Researcher: The starting design is an antibody Fv with these chains: VH: QVQLQESGPGLVKPSETLSLTCTVSGFSIDHYVWHWVRQAPGKGLEWLGVIMPDGDTSYNTPFTSRLTISVDTSKNQFSLKLSSVTAADTAVYYCARGDYYDFDHWGQGTLVTVSS VL: EIVLTQSPDFQSVTPKEKVTITCRASQDISYLVHWYQQKPDQSPKLLIKHAKTLQSGIPSRFSGSGSGTDFTLTINSLEAEDAATYYCQQDLSLLLTFGQGTKLEIK

Its target is the copper-sensing transcriptional repressor CsoR: MTSYPPGGDARFMSHKKQHASHEDVSKRLKRAKGHLETVIKMIADERPCVDVARQLHAVTKALSAAKSVYIHDHIEHCLDGNHEELDLDEIKEITKYI

This is the structural model for those sequences.
């Protein structure tokens, strides 16, 4: 199997939709999801409360980091100057969530 | 207590494959992400790659064609294979656990020398 | 690739002094930086996570600060055992990178 599917792969033509940083964000979110599933198991197994709290805190921090990566990637794309989607109101709106 | 221990040959011939295993004790490998990092003598730290609990990997750019990281959950181990080695691959190799992409636990490291 | 440049490369320091090590990123990395200590012939040890969160078991004389592109590791009242090489590392990108290291020696 080649690195590029045949047919002029839309992935190359739609850079914004298939950006490598979105894949990175998705991996971070999948990792955090698996970690959260483990925390749910720890609760069901009646593990010590401090251990559960520590792990839940780690998941919360991981989600915050993933959010930060996502927002920084979006702002960087807006600042490239090659997007018709550049909008100062959008930048102001998204930065509320940092 | 969490322990990570690298194992494998300390001497590898040029053009051959460097193969290392990290044995993890004290934790299930399913929860964390697992990294390989190396350090050439007298040099800084170089991240090689990571494997996720679901088997997905990400590799540092210079290594994408030569590096394979794999996991064996039944043995609670993960492994590194680096093909076509040269003297430039001589380094101390560390396995490390990431809570995510920080390295909060490290093995003691193993020196691999690439020499005829 | 995100390049982290540390300053200084090395520093000879006197015990009880305040020591500051900087890490400058080639782009905005928010707070997504970690600091490690590596003593001679030892594995690295995580000191500080996410710019300023001190890890369990690390002496309170260590602190971190900064955001964006400029980050600082501070050792208040240096002790002899703090002689080591210090590295910053970013995780904004999953192409993880380290700074080149800052070696501290005791005068």
């Amino acid at each position: 199997m080649t690195s590029y599917p045949p047919g002029g792969d839309a992935r190359f033509m739609s850079h914004k939709k298939q950006h490598a940083s979105h894949e990175d964000v998705s991996k971070r979110l999948k990792r955090a999801k698996g970690h959260l599933e483990t925390v749910i198991k720890m609760i069901a197994d009646e593990r010590p409360c401090v251990d559960v709290a520590r792990q839940l805190h780690a998941v919360t921090k991981a989600l915050s980091a993933a959010k930060s990566v996502y927002i920084h990637d979006h702002i960087e794309h807006c600042l490239d100057g090659n997007h018709e989607e550049l909008d100062l109101d959008e930048i102001k709106e998204i930065t509320k969530y940092i | 207590q969490v322990q990570l221990q690298e194992s494998g040959p300390g001497l590898v011939k040029p053009s051959e494959t460097l193969s290392l295993t990290c044995t993890v004790s004290g934790f299930s490998i399913d929860h964390y992400v697992w990294h390989w990092v190396r350090q050439a003598p007298g040099k800084g730290l170089e991240w090689l790659g990571v494997i996720m609990p679901d088997g997905d990997t990400s590799y540092n750019t210079p290594f994408t064609s030569r590096l394979t990281i794999s996991v064996d959950t039944s043995k609670n181990q993960f492994s590194l294979k680096l093909s076509s080695v040269t003297a430039a691959d001589t380094a101390v190799y560390y396995c490390a656990r990431g809570d995510y992409y920080d390295f909060d636990h490290w093995g003691q490291g193993t020196l691999v020398t690439v020499s005829s | 690739e995100i390049v982290l440049t540390q300053s200084p490369d090395f520093q000879s320091v006197t015990p009880k002094e305040k020591v500051t090590i900087t890490c400058r990123a080639s782009q905005d990395i928010s707070y997504l930086v970690h600091w490690y200590q590596q003593k001679p012939d030892q594995s690295p040890k995580l000191l500080i996570k996410h710019a300023k969160t001190l890890q369990s078991g690390i002496p309170s004389r260590f602190s971190g600060s900064g955001s964006g592109t400029d980050f600082t590791l501070t050792i208040n009242s240096l002790e002899a055992e703090d002689a080591a090489t210090y590295y910053c590392q970013q995780d904004l990108s999953l192409l993880l990178t380290f700074g080149q290291g800052t070696k501290l020696e005791i005068k």

How does the design sit?

Modeller: Every structure and binding effect here is computed, and none is measured. Numbering runs sequentially along each chain, with HC for the binder's heavy chain and LC for its light chain.

The Fv lies across target helices. HC H31, Y100 and Y101 cover the stretch from target R28 to T38, and HC S58 reaches target K27. LC D91 and L94 meet target R28, while other LC residues line target A65, S68, V69 and H72.

Researcher: I only have budget for mutants that improve binding. Does HC D99E/LC L94K qualify?

Modeller: It doesn't; predicted binding goes down. LC L94 rests against target D24, K27 and R28, while HC D99 only grazes the target. The mutant has no reliable pose. Lysine may be repelled by those basic neighbours, but the two changes can't be separated.

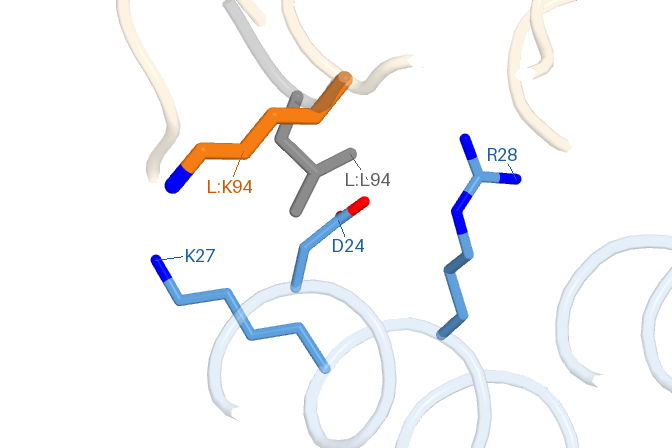
LC L94K beside target D24, K27 and R28, with the old side chain gray, the new one orange and target residues blue. Here and below, any dashes link polar atoms that lie close in one sampled model; the discussion ignores those that don't recur across predictions.

Researcher: Would LC L94N alone hurt how this binder sticks?

Modeller: Yes, it's predicted to hurt badly, and no dependable pose emerges. Leucine probably covers the hydrocarbon stems of target K27 and R28, a job that suits a small, polar asparagine poorly.

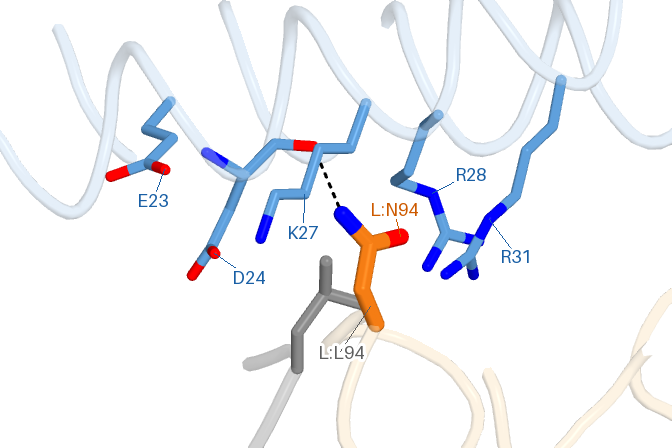
LC L94N with target D24, K27, R28 and R31.

Researcher: After HC Y100I, how well does it bind?

Modeller: Far less well, the prediction says. The tyrosine nestles among target R31, A32, H35 and A62 and hydrogen-bonds to H35. Isoleucine has neither the flat ring nor the hydroxyl, which may be why the mutant can't be placed with confidence.

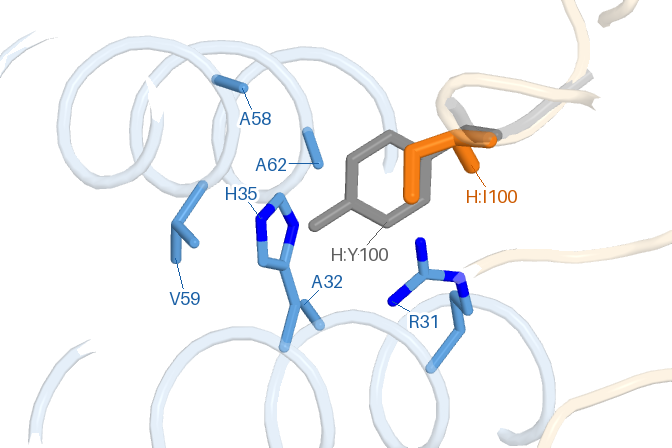
HC Y100I, overlaid on the parent's pose, among target R31, A32, H35 and A62.

Researcher: Does HC S58T earn a place in the budget?

Modeller: It doesn't; predicted binding is flat. Threonine keeps a hydroxyl and makes the same hydrogen bond to target K27, so its extra methyl seems to add little. The starting design remains the parent.

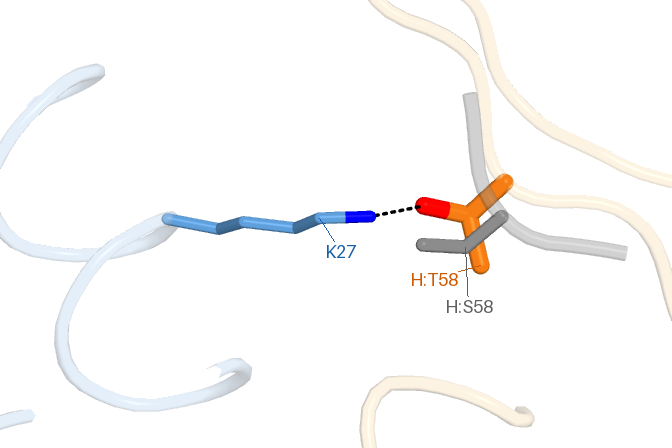
HC S58T next to target K27.

Researcher: Would HC S58D/LC D91E hurt?

Modeller: No, it's predicted to help, and this mutant becomes the parent. HC D58 replaces a hydrogen bond to target K27 with salt bridges to both K27 and R31. LC E91 keeps the salt bridge and backbone hydrogen bond to target R28. Elsewhere, HC D56 gains a salt bridge to target R31, while HC H31 loses its packing against target T38 and LC D28 loses a hydrogen bond to target H72. Extra negative charge plausibly suits this basic patch, though neither change is tested alone.

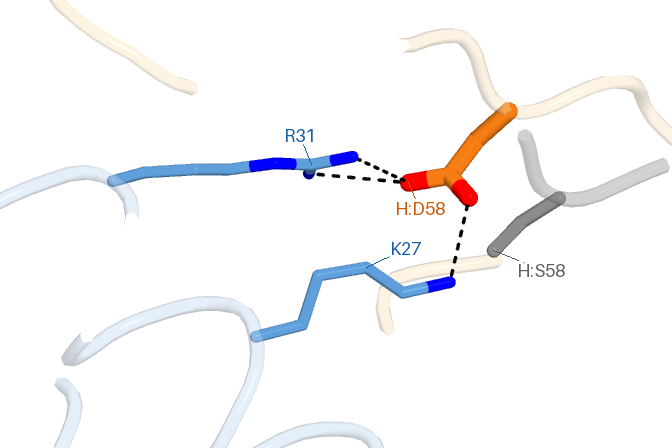
HC S58D with target K27 and R31.

Researcher: How well does it bind after HC T57W/Y101A?

Modeller: It's expected to bind much less well than the parent, and its pose is uncertain. HC Y101 leans on target R28 and hydrogen-bonds to target R31, which alanine's methyl could hardly replace. HC T57 only brushes target R31, but a bulky tryptophan there could also contribute.

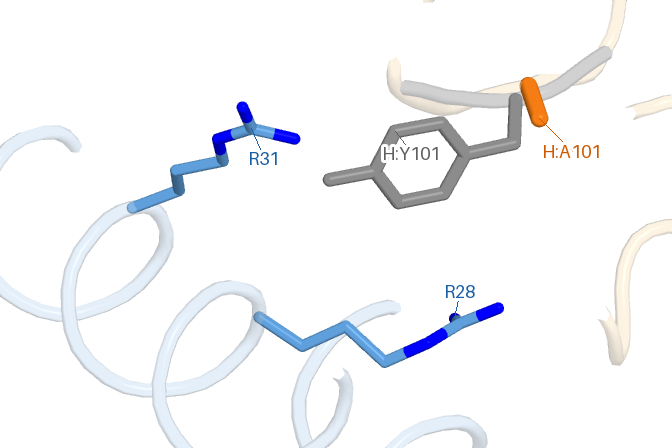
HC Y101A, overlaid on the parent's pose, with target R28 and R31.

Researcher: Is HC D56E/Y100I worth paying for?

Modeller: It isn't; computed binding falls sharply, with no trustworthy pose. Glutamate keeps the charge that pairs HC D56 with target R31, but lengthens its reach. HC Y100I already does poorly alone, so losing the ring beside target H35 is the likelier cause.

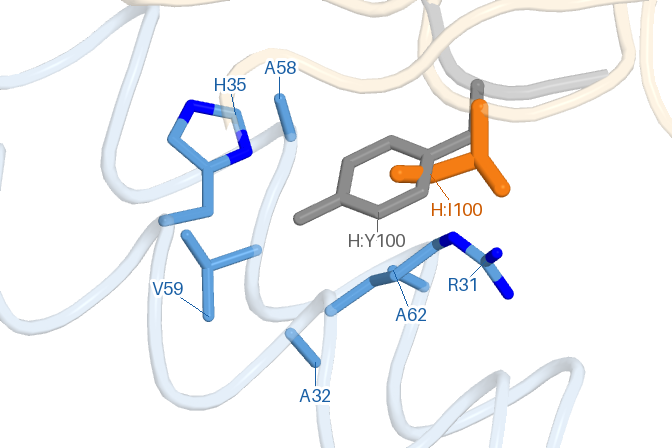
HC Y100I near target R31, H35 and A62.

Researcher: Would LC D28S weaken binding?

Modeller: No real effect is predicted, so the parent stays. Serine keeps the packing and backbone hydrogen bond with target H72 and adds a side-chain hydrogen bond to it. That extra bond brings no clear predicted benefit, and the aspartate's charge seems dispensable.

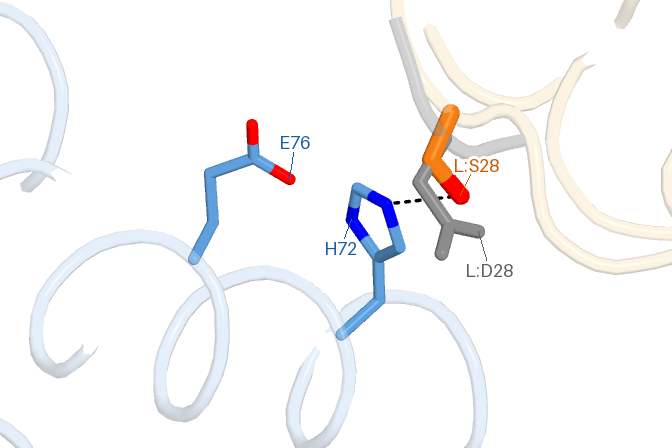
LC D28S beside target H72 and E76.

Researcher: After HC Y100L/LC L94W, how does binding compare?

Modeller: It's modelled as far weaker, without a convincing pose. Leucine can't supply HC Y100's hydrogen bond to target H35, and tryptophan may be too large for LC L94's spot against target D24, K27 and R28. Either change could be responsible.

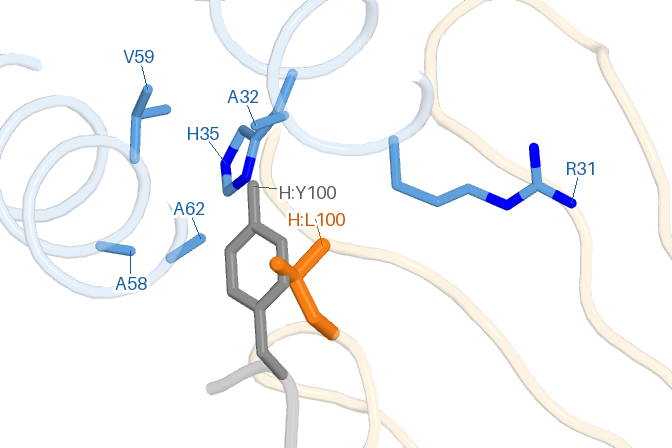
HC Y100L with target R31, H35 and A62.

Researcher: Does HC Y32R/LC S93G qualify for the budget?

Modeller: It doesn't; predicted binding goes down, and the binder sits differently. HC Y32 hydrogen-bonds to target R54 and Q55, whereas the arginine lands near the like charge of target R47. LC S93 skims target D24 and R28, and the glycine makes a backbone hydrogen bond to target R31. Repulsion may contribute, but two changes and a shifted pose blur the cause.

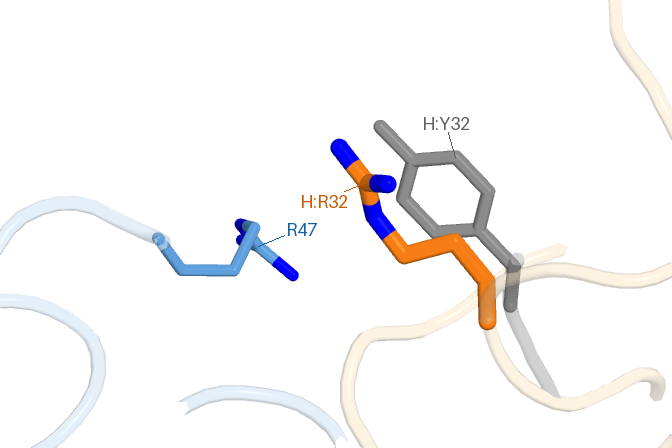
HC Y32R near target R47, with the parent overlaid on the mutant's pose.

Researcher: Would HC G98S/Y100E hurt?

Modeller: Yes, predicted binding drops steeply, and the pose is unresolved. HC G98 has no consistent target contact, though serine could restrict the loop. Glutamate removes the ring lying against target R31, H35 and A62, and a charge may be costly to bury there.

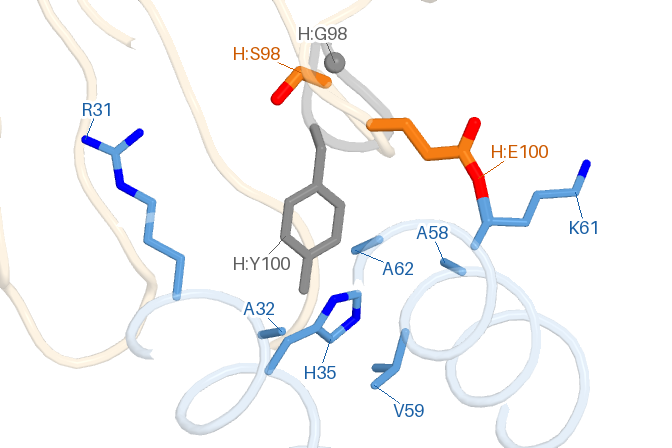
HC G98S/Y100E with target R31, H35, K61 and A62.

Researcher: How well does it bind with HC D99I?

Modeller: Much less well, by prediction. The aspartate hardly reaches target A58, while isoleucine settles against it. That added contact doesn't explain the loss.

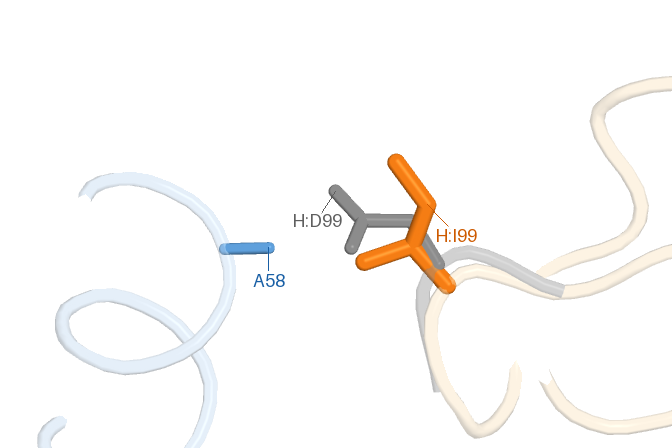
HC D99I beside target A58.

Researcher: Should I spend on HC H31Q/LC L32Q?

Modeller: No; computed binding is far lower, and the mutant can't be placed reliably. HC H31 makes only glancing contacts around target H35 and T38, while LC L32 sits against target A65. A polar glutamine may suit that small hydrophobic spot poorly, but neither change is isolated.

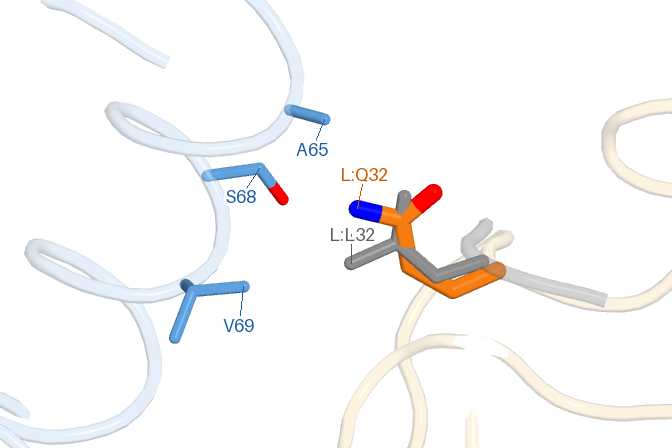
LC L32Q with target A65, S68 and V69.

Researcher: Would HC H31W/LC D28S weaken its hold?

Modeller: No, it's expected to strengthen it, and both changes pass into the parent. Where histidine only brushes the surface, tryptophan lies against target H35 and makes a backbone hydrogen bond to target Q55. HC D30 also gains packing against that glutamine, and LC S28 again adds a hydrogen bond to target H72. Since LC D28S alone is neutral on the same parent, the larger ring probably supplies the gain.

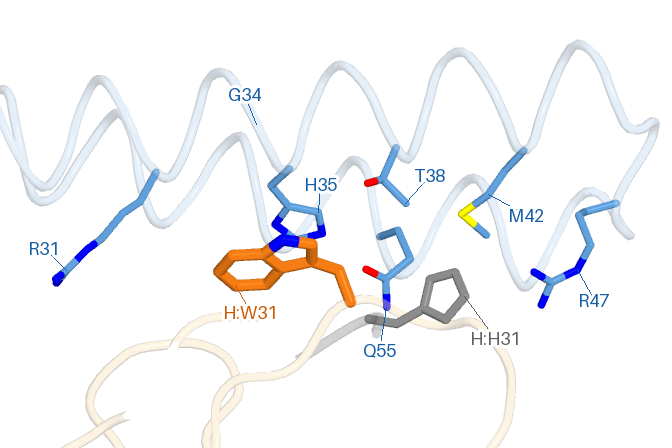
HC H31W among target R31, H35, T38 and Q55.

Researcher: After HC Y100R, how well does it bind?

Modeller: Far less well in the prediction. Arginine keeps the tyrosine's contacts with target H35 and A62, and adds packing and a hydrogen bond to the backbone at target R31. But HC W31 trades target H35 and Q55 for M42, and HC D30 loses its packing against target Q55. Those disturbed neighbours, or a positive charge beside target R31, may outweigh the additions.

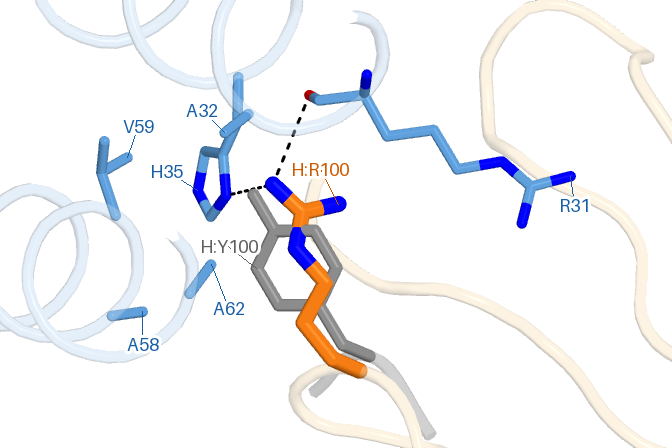
HC Y100R with target R31, H35 and A62.

Researcher: Does HC D30K/Y100K make the budget?

Modeller: It doesn't; modelled binding falls a long way. HC D30 forms a salt bridge with target R47 and rests against target Q55, and lysine keeps neither contact. HC K100 still meets target H35 and A62, but HC W31 again shifts to target M42. Target K61 gains a salt bridge with HC D99 but also comes near the like charge of LC K49. Added positive charge probably suits this surface poorly, though each change's share is unknown.

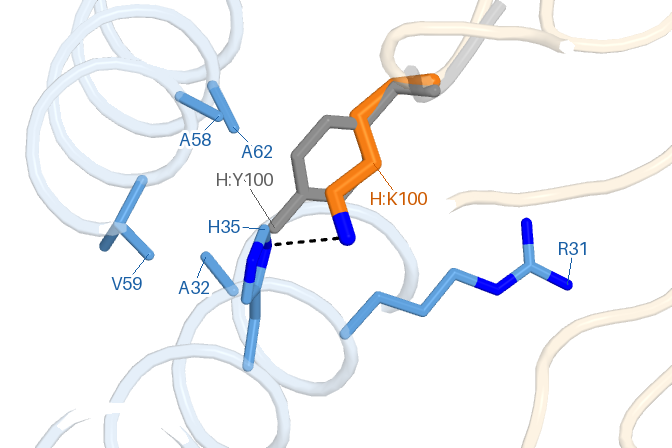
HC Y100K near target R31, H35 and A62.

Researcher: Would LC Y31V/S93N hurt?

Modeller: Yes, it's predicted to hurt. LC Y31 lies against target S68 and hydrogen-bonds to the backbone of target A65, whereas valine, perhaps too short, makes no lasting contact. LC N93 stays marginal, like the serine. Hydrogen bonds from LC S30 to target S68 and from LC L94 to target D24 also disappear. The contacts point to the lost tyrosine without proving it.

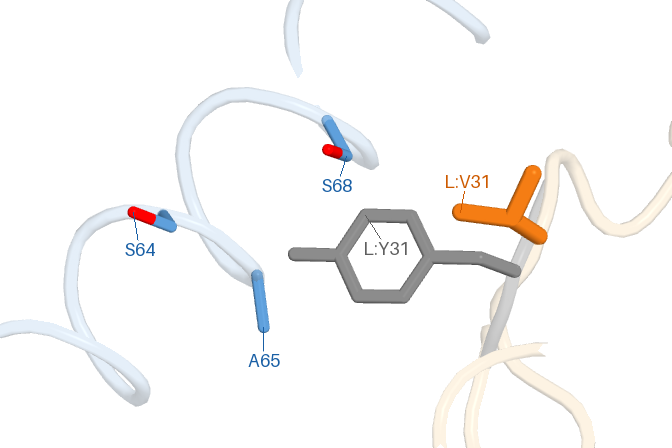
LC Y31V beside target S64, A65 and S68.

Researcher: How well does it bind after LC L92Y?

Modeller: Better, by prediction, so it becomes the parent. Tyrosine keeps leucine's packing against target V69 and H72 and adds a hydrogen bond to the backbone of target D73. That apparently outweighs two lost backbone hydrogen bonds, HC W31 to target Q55 and LC S28 to target H72.

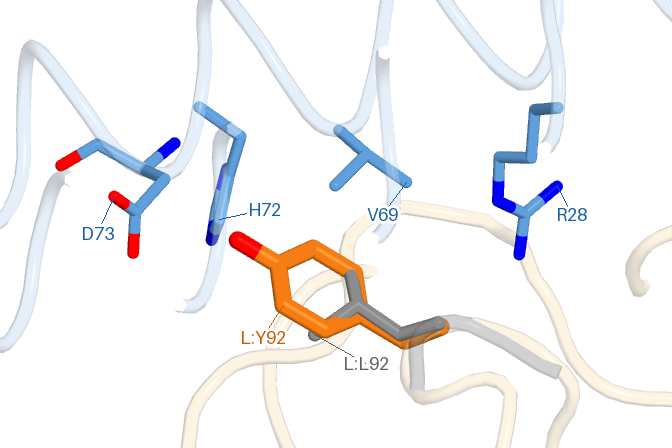
LC L92Y with target V69, H72 and D73.

Researcher: Which design ranks best overall?

Modeller: The one carrying HC H31W/S58D and LC D28S/D91E/L92Y. It has a confidently modelled interface and is predicted to bind far better than the start. Its chains are: VH: QVQLQESGPGLVKPSETLSLTCTVSGFSIDWYVWHWVRQAPGKGLEWLGVIMPDGDTDYNTPFTSRLTISVDTSKNQFSLKLSSVTAADTAVYYCARGDYYDFDHWGQGTLVTVSS VL: EIVLTQSPDFQSVTPKEKVTITCRASQSISYLVHWYQQKPDQSPKLLIKHAKTLQSGIPSRFSGSGSGTDFTLTINSLEAEDAATYYCQQEYSLLLTFGQGTKLEIK

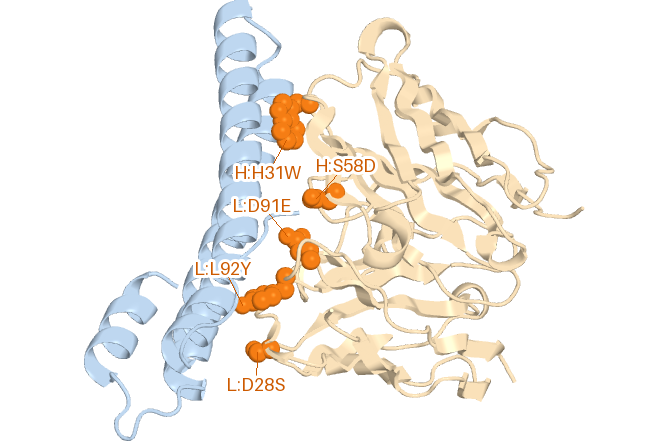
The final complex, with the target pale blue, the binder pale orange and side chains that differ from the start as orange spheres.

Researcher: What does this target want from a binder?

Modeller: The predictions favor acids facing target K27, R28 and R31, supplied by HC D56, HC D58 and LC E91, with HC Y101 and LC L94 packed alongside. Around target H35 they favor aromatic rings, HC W31 and especially HC Y100, where every mutant with a replacement fares far worse. Along target A65 to D73, they favor hydrophobic packing from LC Y31, L32 and Y92, the last with a hydroxyl that reaches the target backbone.

They argue against adding positive charge near the basic patches, putting asparagine at LC 94 or isoleucine at HC 99, and, less certainly, shrinking HC Y101 or LC Y31.